# Side-chain substitutions in a minibinder against inorganic diphosphatase

The target was inorganic diphosphatase from a Deltaproteobacteria bacterium.

Target sequence: MRISSHALTDLPAFDEHSSTFYCVIESPRGSQIKFKYIPLLKSFAVSYILPAGSMFPRDFGFIPSTLGRDGDPVDILVFLDAPTFTGCIIPTRIIGAIEAEQTQDGDTFRNDRLIGIAAAAHEYARIESIDDLDPIIVKEIEHFYVSYNEMRGRHFKPLARSGPGRALELITKGMRAFAAKHDEIGPR

Starting binder sequence: MLKRPKNGKLSPEQFRNALQGFFFHAILYFQDMYENRDDPEKVKELKEELEKLMDEWVKSTGIPREKFQKEYDKAKQLVEESNKQ

A model of the two together, with the target as the first chain:
Amino acid sequence: MRISSHALTDLPAFDEHSSTFYCVIESPRGSQIKFKYIPLLKSFAVSYILPAGSMFPRDFGFIPSTLGRDGDPVDILVFLDAPTFTGCIIPTRIIGAIEAEQTQDGDTFRNDRLIGIAAAAHEYARIESIDDLDPIIVKEIEHFYVSYNEMRGRHFKPLARSGPGRALELITKGMRAFAAKHDEIGPR
Amino acid sequence: MLKRPKNGKLSPEQFRNALQGFFFHAILYFQDMYENRDDPEKVKELKEELEKLMDEWVKSTGIPREKFQKEYDKAKQLVEESNKQ
């Protein structure tokens, strides 16, 4: 082994030792910039600059070793007592999902957002499910994604707020999709 | 899998993570059983592996088997309901 040529998207999704998920942060809470990990470059690039007065409401990133319907890893918002930074890896427990559809260029597909709590967070230690969060907080996240996508010429439609069981199932579906794609490319 | 500290009990967070971690693995196993439902020997093998995994989690964490059995049953029902669609 010369260099670790693995992209952050190839990190394991789940840490067997701690029984938490890994999340790679792209755009921390308060960022006015959407950063996106570029696997080929193994680095983050500016993807989009939010309209004036808009910022990410929570740390936003992805679960590695997953693949969503849009061809990118499954997205997650992580609650933590303070914002992190682009490229930060956060051990995370899963509390739910905002299930949603996205329409762009005439195609509609599922584009769910997982919701997690950083394992190190103290402020949210008692939150077990998305239903335990103040509903206004969840509504603000939904509004952010509706507005964010609309400004990019996309329609984002929240369908339901789901608990941790369904959220974990969504993660497994993303993991299966990721594994299937890598089996097509590499030996298995 | 989470392992009970040498000198004590799991913290509340570790306890919670252990149950969620087992539930996550159970979902994967039940999904695999469904994918292989036309191969009874493979389904039997997967079921035995999952039950063995539950034994390992009980031993490693010290959490009562009843707690993991509850997660097992929840995962089974979740996957069954998902596959009816």

All structures and binding effects described here were computed rather than measured.

## 1. Gly21Ala

Gly21, in the binder's first helix, lay just within reach of target Phe14 and Ser19. Were the binder to take on Gly21Ala, the predicted result would be a large loss of binding. The variant could not be placed reliably on the target, suggesting that even a methyl group was too much for this spot. The starting design remained the parent.

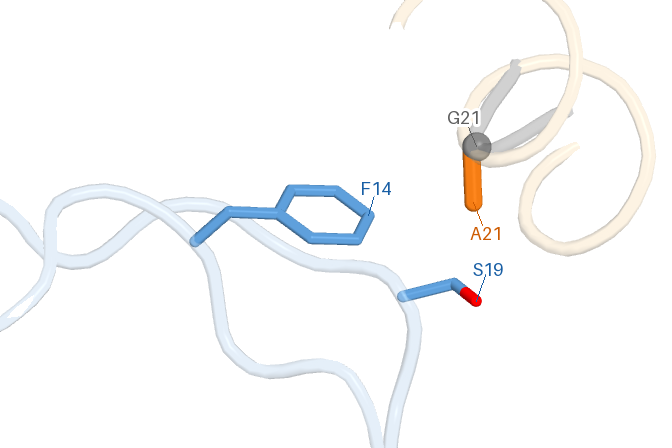
Gly21Ala laid onto the parent's pose, with the old residue gray, the new one orange, and target Phe14 and Ser19 blue. Only one of the repeated predictions is pictured each time, with dashes for its possible hydrogen bonds; a bond that most other predictions lack is treated as absent in the text.

## 2. Gln20Tyr and Phe23Leu

In helix 1, binder Gln20 hydrogen-bonded to the backbone of target Ile94 and touched Leu168, while binder Phe23 rested against target Gly165 and Leu168. Gln20Tyr with Phe23Leu was predicted to be beneficial for binding, relative to the parent.

Tyr20 kept both glutamine contacts and added packing against target Ile94 and Pro164, while Leu23 retained only Leu168. Elsewhere, binder Ile27 and Ser82 gained contacts, and Leu2 and Leu78 lost some. Broader nonpolar contact may have helped, but neither substitution could be credited alone. This variant became the parent.

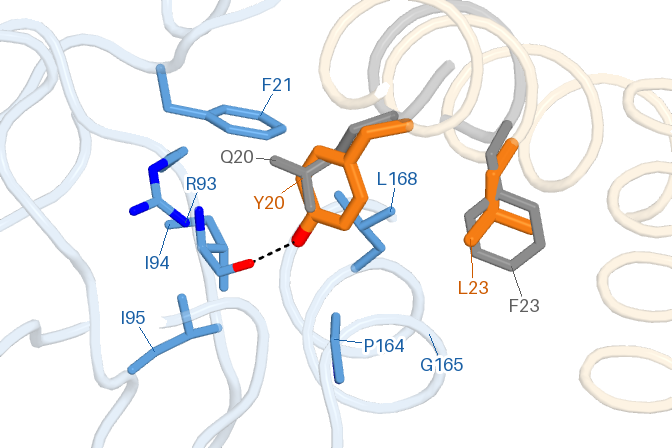
Gln20Tyr and Phe23Leu, with target residues including Ile94, Pro164, Gly165 and Leu168.

## 3. Leu78Val

Binder Leu78, in helix 3, sat against target Gly165. The binder with Leu78Val was a comparable hit to the parent in the predictions. Valine touched target Gly165 and Glu169, and binder Tyr20 reached target Ser19 and Arg93. A smaller aliphatic side chain apparently served equally well, and Leu78 was kept.

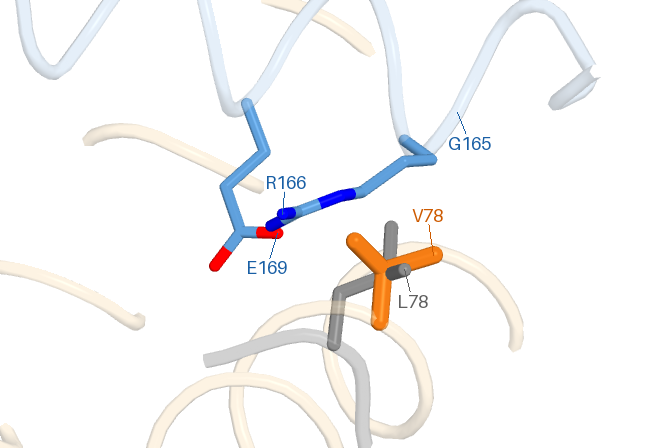
Leu78Val beside target Gly165, Arg166 and Glu169.

## 4. Lys74Glu

Binder Lys74, also in helix 3, had no consistent contact with the target. In terms of predicted binding, Lys74Glu was neither a gain nor a loss. The glutamate only grazed target Gly165 and found no charged partner. The parent was unchanged.

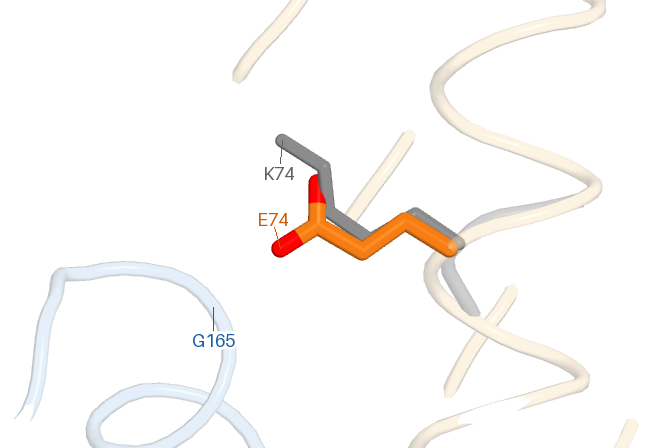
Lys74Glu near target Gly165.

## 5. Leu23Arg and His25Leu

On the binder's first helix, Leu23 leaned on target Leu168, and His25 hydrogen-bonded to target Glu16. Were the binder to adopt Leu23Arg and His25Leu, a severe loss of binding would be expected.

No dependable bound arrangement emerged. Placing a charge beside a hydrophobic residue and removing a hydrogen bond were both plausible causes, but their effects could not be separated. Both substitutions were dropped.

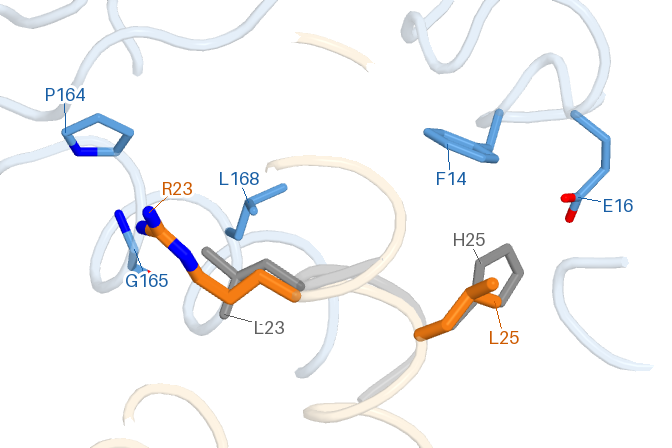
Leu23Arg and His25Leu laid onto the parent's pose, with target Phe14, Glu16, Pro164, Gly165 and Leu168.

## 6. Leu78His

Leu78His replaced the binder leucine that met Gly165 in a target helix. It was modelled as detrimental to binding, relative to the parent. Histidine still touched Gly165, and binder Tyr20 gained the same contacts as in the valine variant, so contacts alone did not explain the loss. The site may have suited aliphatic leucine or valine better than a polar ring. Leu78 stayed.

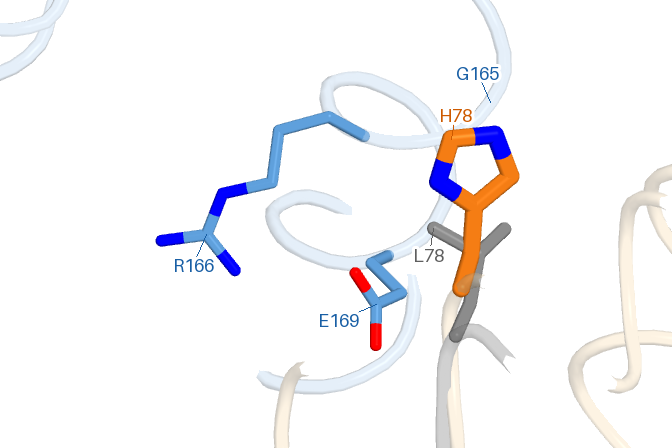
Leu78His beside target Gly165, Arg166 and Glu169.

## 7. Asn17Asp

Binder Asn17, in helix 1, made only glancing contact with target Ser18, Ser19 and Arg93. With Asn17Asp, the binder was predicted to be a hit on a par with the parent. Asp17 hydrogen-bonded through its backbone to target Ser19, but its charge produced no salt bridge with Arg93, which perhaps explained the lack of benefit. It was not carried forward.

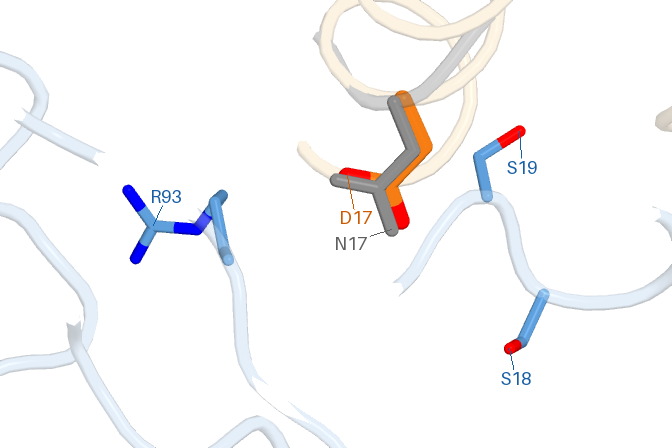
Asn17Asp with target Ser18, Ser19 and Arg93.

## 8. Asn17Gly

Asn17Gly removed the same lightly engaged binder side chain altogether. For computed binding, this was neither a step forward nor a step back. Gly17 also made the backbone hydrogen bond to target Ser19, and binder Tyr20 picked up target Ser19 and Arg93. With asparagine, aspartate and glycine faring alike, the side chain here probably contributed little. The parent kept Asn17.

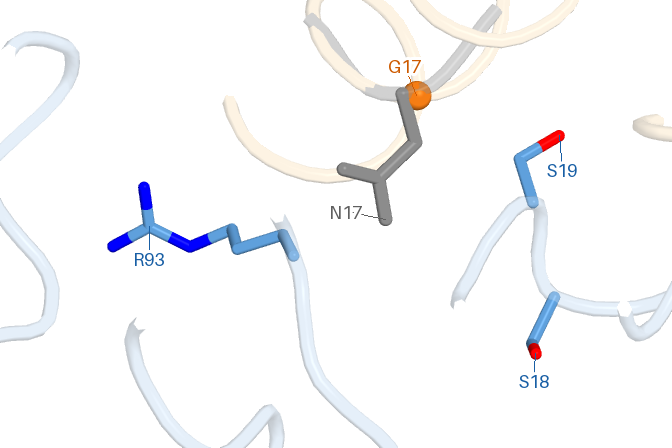
Asn17Gly with target Ser18, Ser19 and Arg93.

## 9. Tyr20Asn

Binder Tyr20 hydrogen-bonded to the backbone of Ile94, in a target strand, and nestled against target Ile94, Pro164 and Leu168. Were the binder to take on Tyr20Asn, the modelled result would be an improvement in binding.

Asn20 merely brushed target Leu168, so the contacts did not account for the gain. One possibility was that a smaller side chain let helix 1 settle more comfortably, since a bulky residue can make many contacts while hindering its neighbours. This variant became the parent.

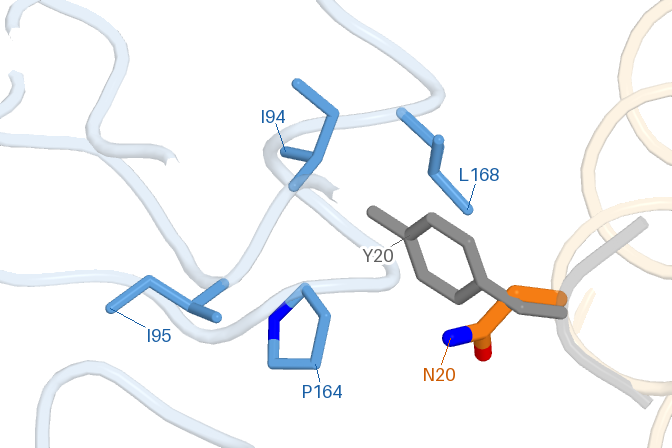
Tyr20Asn with target Ile94, Ile95, Pro164 and Leu168.

## 10. Leu28Met

Binder Leu28, in helix 1, lay against target Thr172, and its backbone hydrogen-bonded to target Arg176. Leu28Met was predicted to be neutral for binding, relative to the parent. Methionine kept the Thr172 contact without the hydrogen bond, suggesting that another nonpolar side chain of similar size could fill the role. Leu28 was retained.

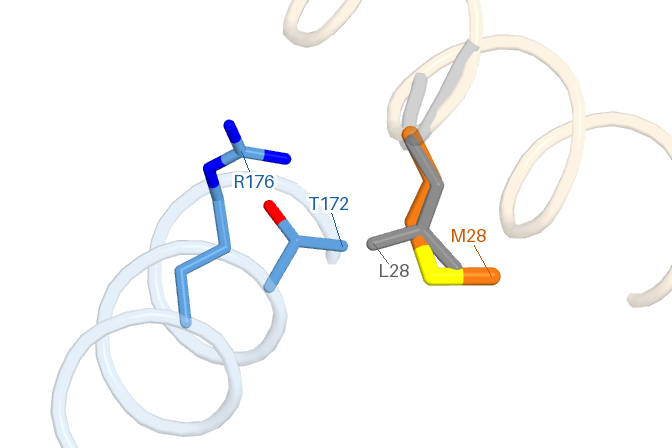
Leu28Met with target Thr172 and Arg176.

## 11. Leu28Ile

Leu28Ile moved the branch point of the binder side chain that touched target Thr172. The resulting binder was a comparable predicted hit to the parent. Isoleucine likewise kept Thr172 and lost the backbone bond to target Arg176, while binder Ser82 gained a hydrogen bond to target Arg166. Exact shape seemed to matter little among these nonpolar residues, and the parent stood.

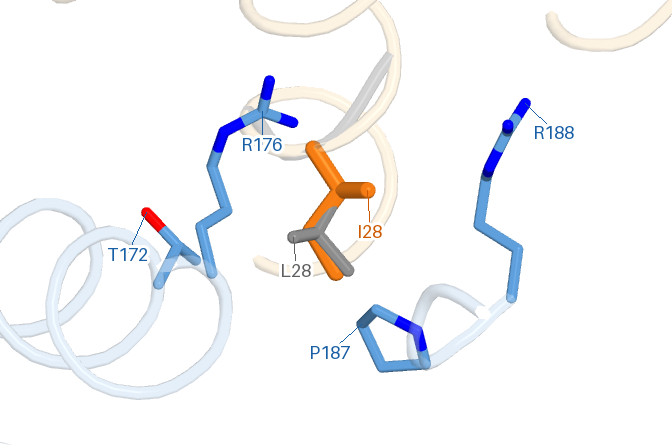
Leu28Ile with target Thr172, Arg176, Pro187 and Arg188.

## 12. Gln31Ser

Binder Gln31, further along helix 1, hydrogen-bonded to target Thr172 and Arg176 and lay against the arginine. In terms of predicted binding, Gln31Ser was a step backward from the parent. Serine scarcely reached Arg176, and binder Leu28 lost its backbone bond to that residue. Although polar, serine was probably too short to bridge successive turns of the target helix. Gln31 was kept.

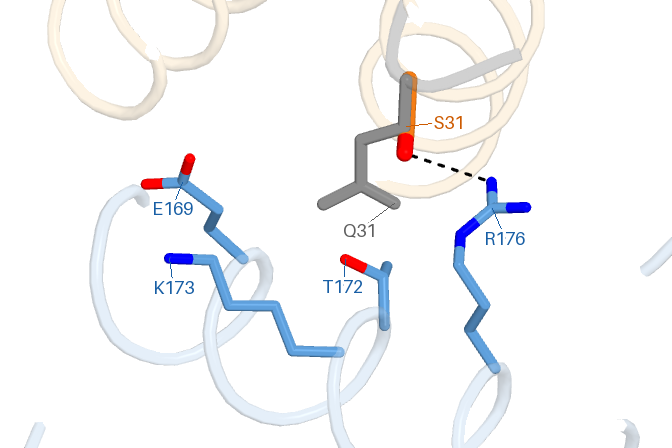
Gln31Ser with target Glu169, Thr172, Lys173 and Arg176.

## 13. His25Leu and Gln31Asp

Binder His25 hydrogen-bonded to Glu16 in a target loop, and binder Gln31 did so to target Thr172 and Arg176. Were the binder to carry His25Leu and Gln31Asp, the expected result would be a large loss of binding.

Leu25 only skimmed target Phe14 and Glu16. Asp31 touched target Thr172 and formed a salt bridge with Arg176, which binder Glu35 also contacted. However, binder Phe24 lost target Thr172, and binder Leu28 lost its backbone bond. The salt bridge apparently could not offset the losses, though neither substitution could be blamed alone. The parent was retained.

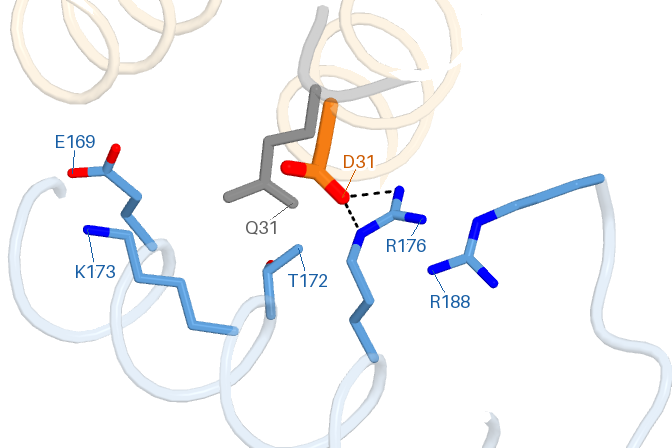
Gln31Asp with target Glu169, Thr172, Lys173, Arg176 and Arg188.

## 14. Lys74Glu

Binder Lys74 still lacked a steady target partner in the parent, which now carried Asn20. In this setting, Lys74Glu was predicted to be beneficial for binding.

Glu74 again only grazed target Gly165, but binder Asn17 now rested on target Ser19, and binder Asn20 hydrogen-bonded to the backbone of target Ile94. The charge reversal may have acted indirectly, by adjusting how the binder sat. Because it had been neutral alongside Tyr20, its benefit possibly depended on position 20. This variant became the parent.

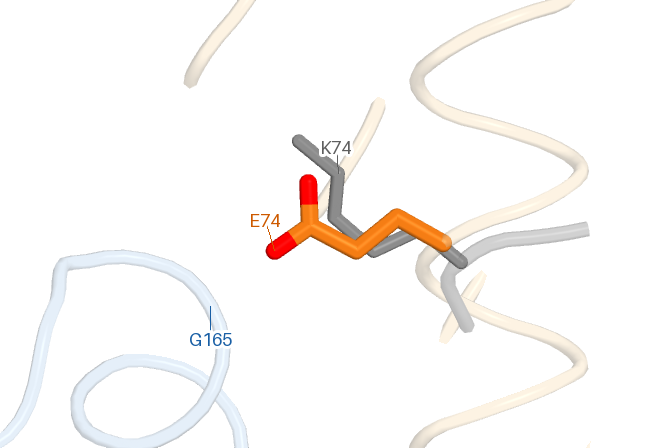
Lys74Glu near target Gly165.

## 15. Gln31Leu

Gln31Leu put a nonpolar side chain where the binder's glutamine had hydrogen-bonded to target Thr172 and Arg176. This binder was predicted to be a far weaker hit than the parent.

Leucine lay against target Lys173 and Arg176, but its side chain could form no hydrogen bonds. Binder Leu2 and Asn17 lost target Ser19, and binder Asn20 lost its bond to target Ile94. A new salt bridge from binder Glu35 to target Arg176 and a hydrogen bond from binder Ser82 to target Lys173 did not compensate. Together with the serine variant, this suggested that position 31 needed both reach and polarity. The substitution was dropped.

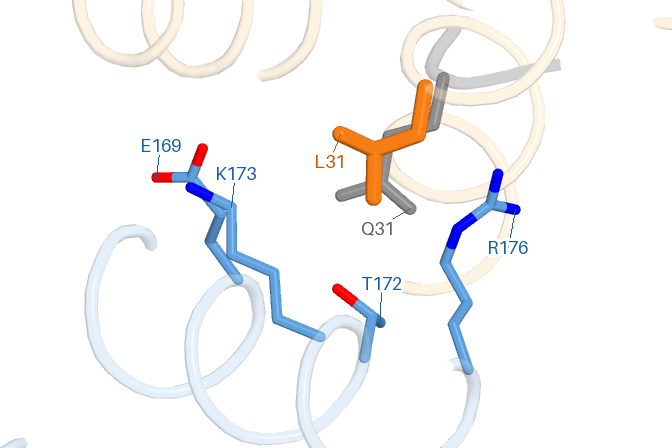
Gln31Leu with target Glu169, Thr172, Lys173 and Arg176.

## The final design and what the target favored

Variant 14 was the best overall. It differed from the start by Gln20Asn, Phe23Leu and Lys74Glu, and was predicted to bind far better, with a confidently modelled interface.

Final binder sequence: MLKRPKNGKLSPEQFRNALNGFLFHAILYFQDMYENRDDPEKVKELKEELEKLMDEWVKSTGIPREKFQKEYDEAKQLVEESNKQ

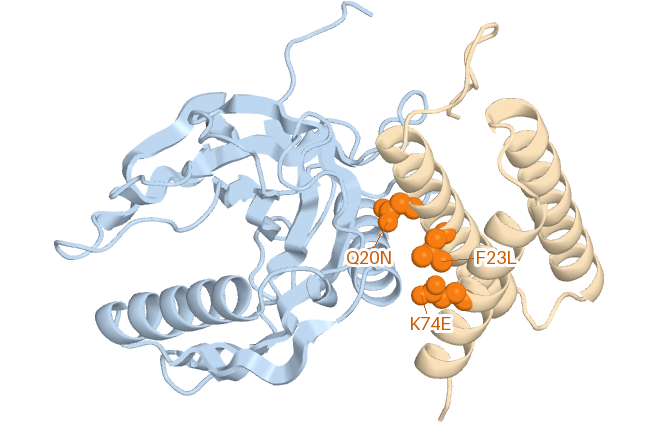
The final complex, with the target pale blue, the binder pale orange and side chains that differ from the start as orange spheres.

The predictions favored an interface carried mainly by the binder's first helix. Its nonpolar Leu23, Phe24, Ile27 and Leu28 covered the target helix around Leu168 and Thr172, with Phe24 also reaching target Phe14, Phe21 and Met175. Polar contacts surrounded this patch: binder Arg16 and Asn20 bonded to the target backbone at Ala125 and Ile94, binder His25 to target Glu16, and binder Gln31 to target Thr172 and Arg176. Binder Asp32 formed salt bridges with target Arg176 and Arg188.

Among the binder positions tested, the predictions favored glycine at 21, a long hydrogen-bonding glutamine at 31, compact asparagine over tyrosine at 20, and glutamate at 74 alongside that asparagine. Position 78 accepted leucine or valine, 28 accepted similar-sized nonpolar residues, and 17 needed no side chain. They argued against alanine at 21, serine or leucine at 31, and histidine at 78. They also disfavored His25Leu paired with either Leu23Arg or Gln31Asp, so keeping His25 looked prudent, although it was never changed alone.